# Antibody substitutions against a VOC family protein

The target is a VOC family protein from Chloroflexota.

Target sequence: MHTGMLWFDNDPRTTLNVKIQKAMDYYSKKFGRTPDICLVHPSMLDNGKRQVELGNLTIRPYRPVMPGHFWIGVEDQN

Starting antibody Fv, numbered sequentially along each chain: VH: DVQLQESGPGLVKPSQSLSLTCSVTGYSITSDYIWSWIRQFPGNKLEWMGYIISPGYTSFNPSLKSRFSITRDTSKNQFFLKLNSVTTEDTATYYCTRFLQRHVSLDFWGQGTSVTVSS VL: DIQLTQTTSSLSASLGDRVTISCRASQDINNKLNWYQQKPDGTVKLLIYYASKLHSGVPSRFTASGSGRDYSLAISNLEQEDIATYFCQQYEGAERTFGGGTKLEIK

All structures and binding effects described here are predicted by computer rather than measured in a laboratory.

## The heavy-chain loops and light-chain CDR-L1

The first variant combines heavy-chain Q101->W / light-chain N30->K. Q101, in CDR-H3, hydrogen-bonds to target N17 and Q21, while N30 grazes target R33. The pair is predicted to bind worse than the starting design. Tryptophan packs against target Q21 and L54 without those hydrogen bonds, and lysine puts a positive charge beside R33. Either could be responsible.

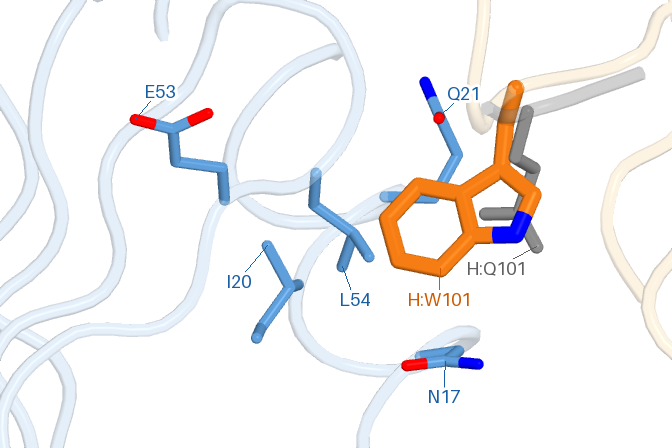
Heavy-chain Q101->W near target N17, Q21 and L54, with the old side chain gray, the new one orange and target residues blue. Throughout, dashed lines are the polar contacts of just the one model drawn; only those that persist from model to model count as bonds in the text.

Heavy-chain P55->E replaces a CDR-H2 proline with no steady target contact. It is computed to be unfavorable. Glutamate only brushes target R13, T14, T15 and V18, and heavy-chain I53 loses target Q21. Proline's rigidity may help shape this loop.

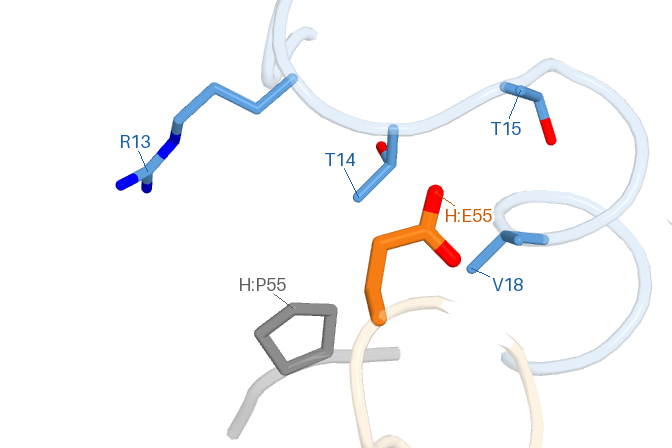
Heavy-chain P55->E near target R13, T14, T15 and V18.

Heavy-chain V104->L lengthens a CDR-H3 side chain that scarcely reaches target L54 and G55. This is expected to enhance affinity, and the variant becomes the current lead. Leucine packs against both residues and target M24, probably filling a hydrophobic gap.

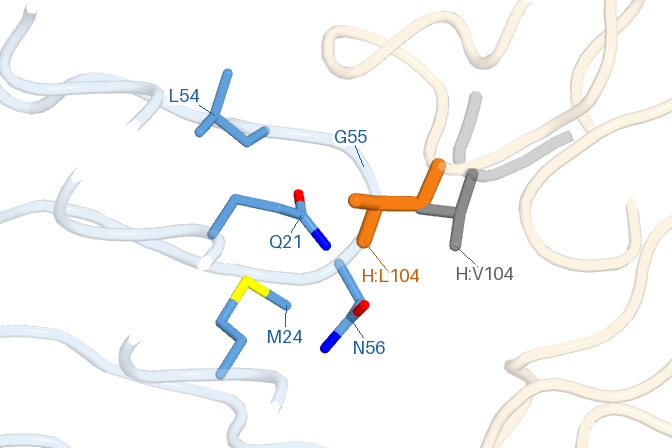
Heavy-chain V104->L near target M24, L54 and G55.

Next comes heavy-chain R102->M / light-chain N30->E. R102 makes a backbone hydrogen bond with target G55, and N30 lies at the edge of target R33. The variant is expected to be a much weaker binder than the current lead. The backbone bond survives, and glutamate forms a salt bridge with R33 but sits near the like-charged target D36. The pose shifts, and light-chain K32 loses its salt bridge to D36. Repulsion may contribute, though neither substitution is isolated.

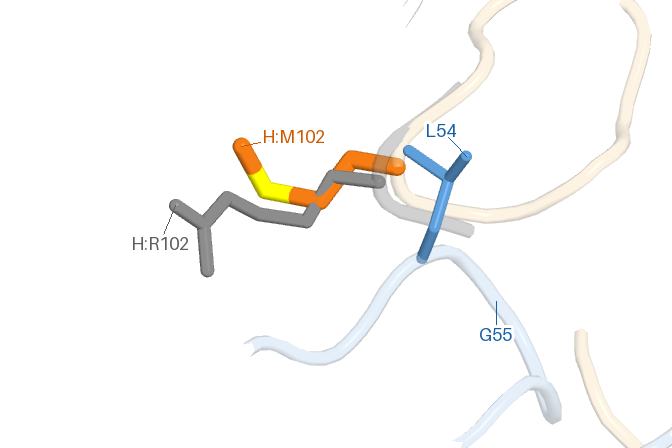
Heavy-chain R102->M near target L54 and G55.

## Light-chain CDR-L3

Light-chain Y91->E removes a ring that packs against target T34 and hydrogen-bonds to target N56, while its backbone bonds to T34. The variant is predicted to bind far worse. Glutamate hardly reaches T34, the pose shifts, and the heavy chain loses contacts with target K22 and D25. The ring may help seat the whole antibody.

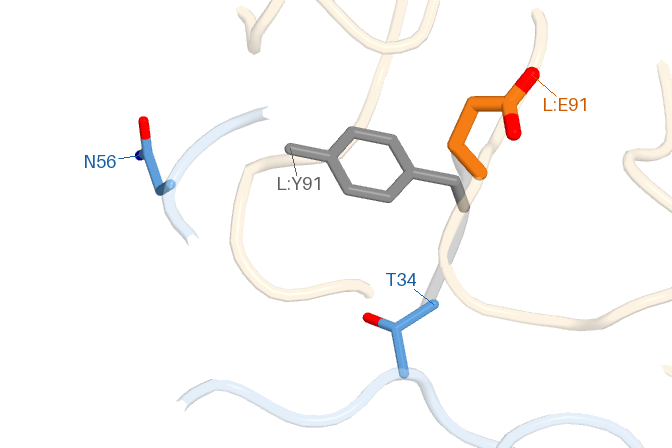
Light-chain Y91->E near target T34 and N56.

## CDR-H2, CDR-H3 and their neighbors

Heavy-chain I53->L / Q101->I changes an isoleucine resting on target Q21, K22 and D25, and the glutamine bonded to target N17 and Q21. The combination is computed to be strongly unfavorable. Leucine keeps only K22, while the new isoleucine packs against target N17, V18 and L54. The lost hydrogen bonds are a plausible cost, although either substitution could matter.

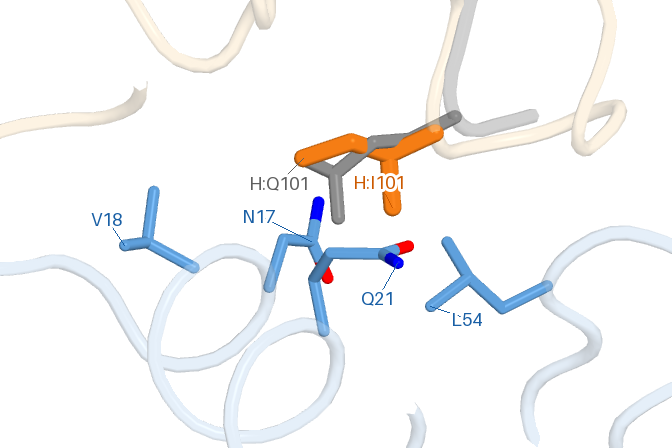
Heavy-chain Q101->I near target N17, V18, Q21 and L54.

In heavy-chain Y57->H / R102->F, the original tyrosine packs against target K22 and hydrogen-bonds to target D25, and the arginine's backbone bonds to target G55. The pair is expected to reduce affinity sharply. Histidine retains only K22. Phenylalanine nestles among target N17, I20, M24, L54 and L57, but the G55 bond disappears. Added hydrophobic contact apparently cannot offset the losses.

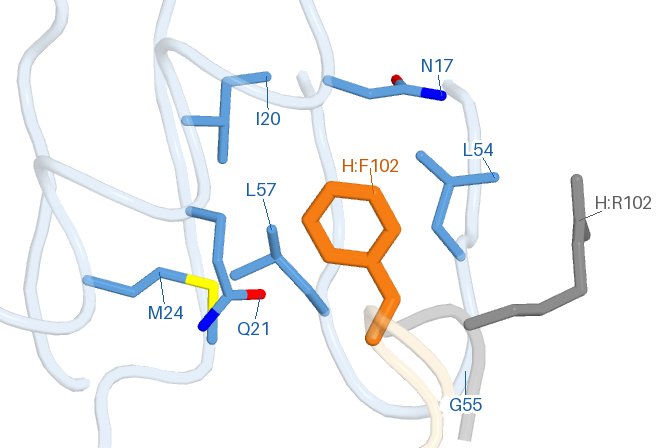
Heavy-chain R102->F near target N17, I20, M24, L54 and L57, with the old binder overlaid on the new pose.

Heavy-chain R102->E reverses the charge at the position bonded to target G55. It is predicted to bind worse. The backbone bond remains, but the pose shifts. Target E53, which formed a salt bridge with R102 in the starting design, may repel an acidic side chain.

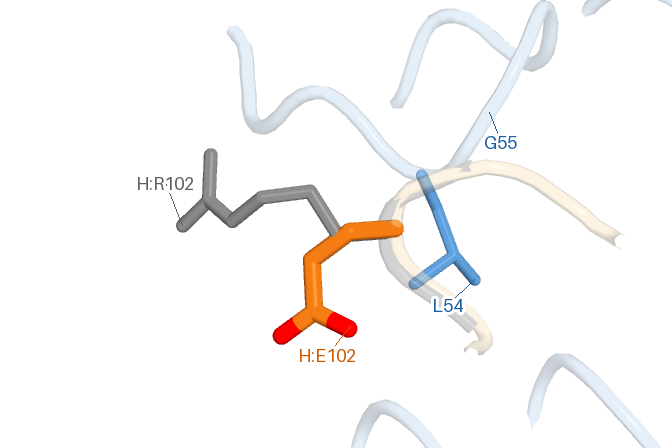
Heavy-chain R102->E near target L54 and G55.

Heavy-chain Y51->F / Y57->H removes the hydroxyls that bond to target Q21 and D25, respectively. Predicted affinity is about unchanged, and the current lead stays. However, the antibody adopts a different pose, with phenylalanine on target L6 and histidine against target H2, L39, Y62 and W71. The tie therefore does not show that the original site can spare these hydroxyls.

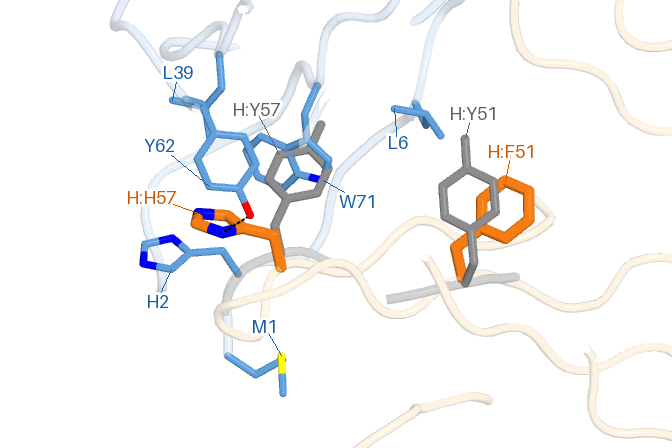
Heavy-chain Y51->F / Y57->H near target H2, L6, L39, Y62 and W71, with the old binder overlaid on the new pose.

Heavy-chain Y51->W puts a larger ring in place of the tyrosine bonded to target Q21. This variant is expected to be a far weaker binder. Again the pose is different, with the new ring on target L6. Both variants lacking Y51 change pose, suggesting that its hydroxyl helps anchor the original one.

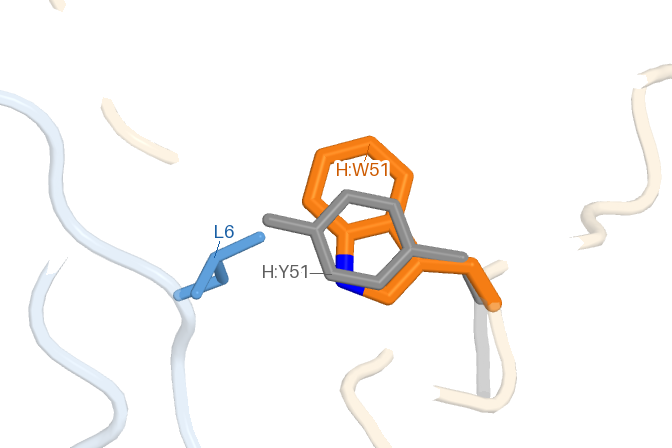
Heavy-chain Y51->W near target L6, with the old binder overlaid on the new pose.

Heavy-chain I53->P replaces the side chain lying across target Q21, K22 and D25. It is computed to be roughly neutral and is not kept. Proline merely grazes target V18, and heavy-chain S54 loses its bond to K22. The packing of I53 seems less important than it looks.

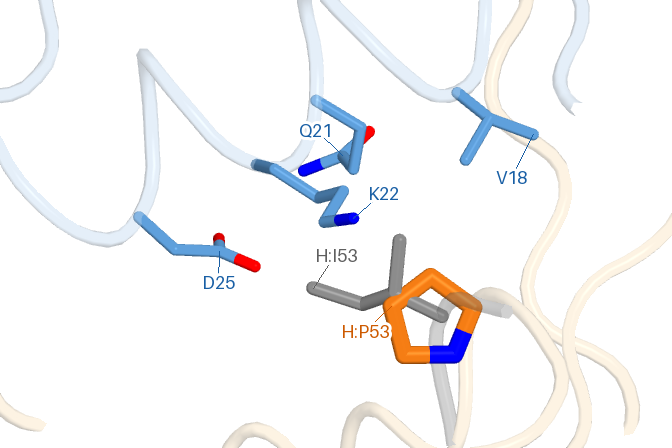
Heavy-chain I53->P near target V18, Q21, K22 and D25.

Heavy-chain Y57->W / light-chain Y91->T alters the tyrosine on target K22 and D25 and the one on target T34 and N56. Together they are expected to reduce affinity. Tryptophan keeps K22 but loses the D25 hydrogen bond, while threonine keeps only the backbone bond to T34. Either loss could account for the result.

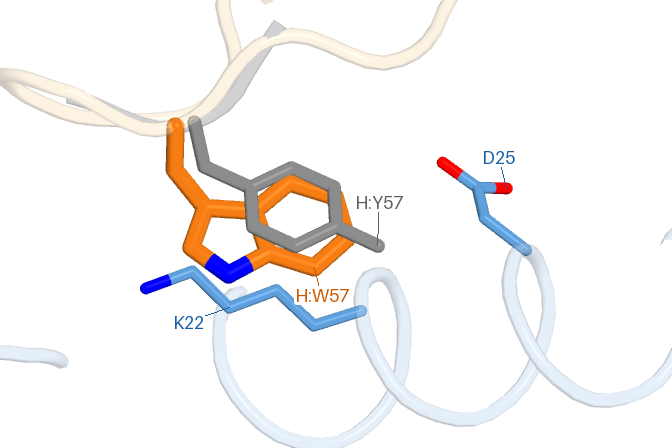
Heavy-chain Y57->W near target K22 and D25.

## Light-chain CDR-L1 and CDR-L2, with CDR-H1

Light-chain K32->R changes a lysine that contacts target T34 and N56 and forms a salt bridge with target D36, close to the like-charged target R33. The variant is predicted to bind better and becomes the current lead. Arginine still packs against T34 and remains near R33, but the salt bridge is gone. Heavy-chain Q101 regains a backbone bond to target G55, while other contacts lapse. These changes do not clearly explain the gain.

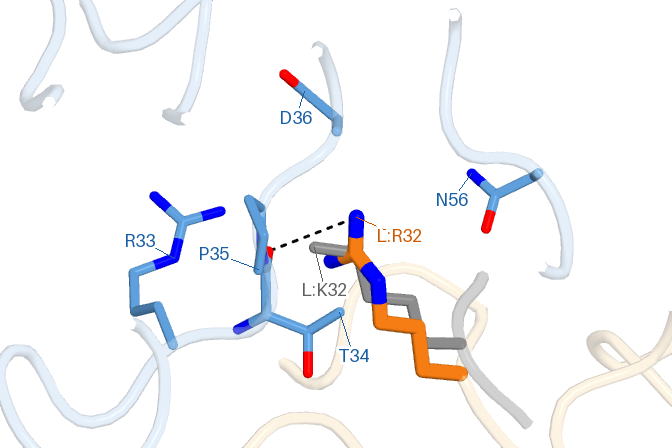
Light-chain K32->R near target R33, T34, D36 and N56.

Heavy-chain Y33->D / light-chain Y50->L replaces a tyrosine with no steady target contact and another that packs against and hydrogen-bonds to target N56. The pair is computed to be favorable, and both substitutions enter the current lead. Aspartate makes no steady contact either, and leucine keeps the N56 packing. Elsewhere, heavy-chain Y51 bonds to target Q21 and light-chain E95 gains a salt bridge with target K29. The benefit may be indirect and cannot be assigned to either substitution.

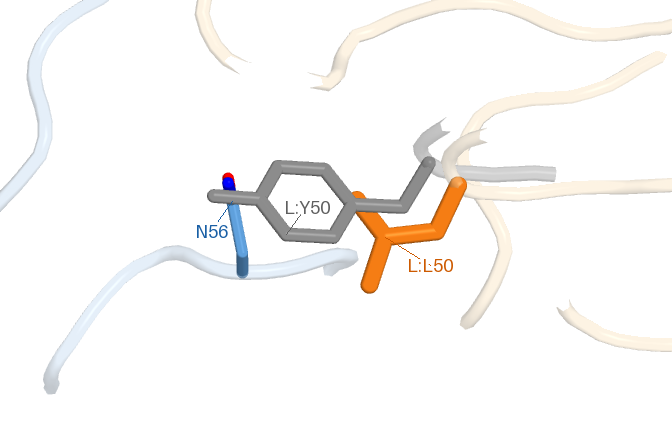
Light-chain Y50->L near target N56.

## The tip of CDR-H3

Heavy-chain R102->A truncates a residue that packs against target E53 and bonds through its backbone to target G55. The variant is predicted to bind about as well, so the current lead stands. Alanine preserves both contacts, suggesting that arginine's length and positive charge are dispensable.

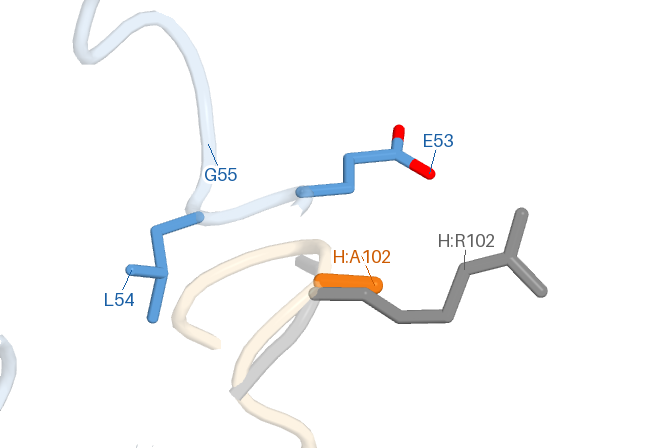
Heavy-chain R102->A near target E53, L54 and G55.

Heavy-chain Q101->F replaces the amide that hydrogen-bonds to the backbone of target N17 and to target Q21. It is expected to reduce affinity greatly. The ring packs against target N17, I20, Q21, M24 and L54 but makes neither bond. With the tryptophan and isoleucine variants, this suggests that hydrophobic bulk cannot replace glutamine's polar fit.

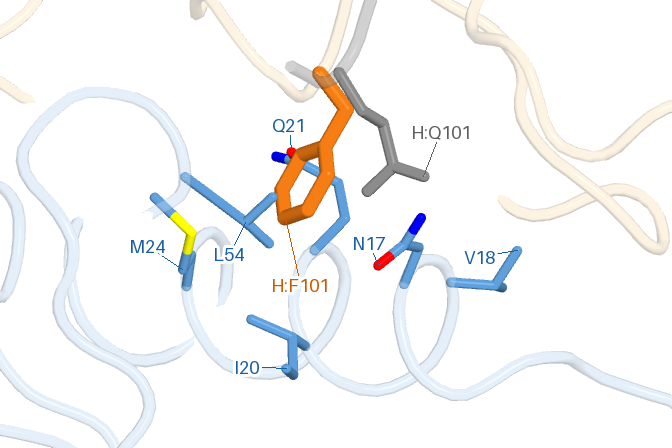
Heavy-chain Q101->F near target N17, I20, Q21, M24 and L54.

## What this target wants from a binder

The best design carries heavy-chain Y33->D / V104->L and light-chain K32->R / Y50->L. It is predicted to bind far better than the starting design, with a confidently modelled interface.

Final design: VH: DVQLQESGPGLVKPSQSLSLTCSVTGYSITSDDIWSWIRQFPGNKLEWMGYIISPGYTSFNPSLKSRFSITRDTSKNQFFLKLNSVTTEDTATYYCTRFLQRHLSLDFWGQGTSVTVSS VL: DIQLTQTTSSLSASLGDRVTISCRASQDINNRLNWYQQKPDGTVKLLIYLASKLHSGVPSRFTASGSGRDYSLAISNLEQEDIATYFCQQYEGAERTFGGGTKLEIK

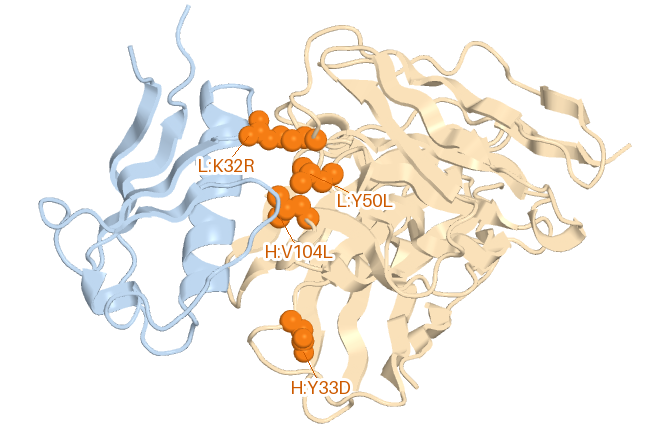
The final complex, with the target pale blue, the binder pale orange and side chains that differ from the start as orange spheres.

Along the target helix, the predictions favor precise hydrogen bonding: heavy-chain Q101 to target N17 and Q21, and heavy-chain Y51 and Y57 to target Q21 and D25. Beside target L54 and G55, they favor leucine over valine at heavy-chain 104. Heavy-chain 102 contributes a backbone bond and accepts arginine or alanine.

On the light chain, the predictions favor Y91 and arginine at 32, both against target T34. Light-chain E92 and E95 supply salt bridges to target R33 and K29, although neither is varied here. Light-chain L50 and heavy-chain D33 are supported only as a pair.

The predictions argue against hydrophobic replacements for heavy-chain Q101, tryptophan at heavy-chain 51, and glutamate at heavy-chain 55, heavy-chain 102 or light-chain 91. Extra packing is favored where it fills a gap, but not where it displaces the anchoring hydrogen bonds.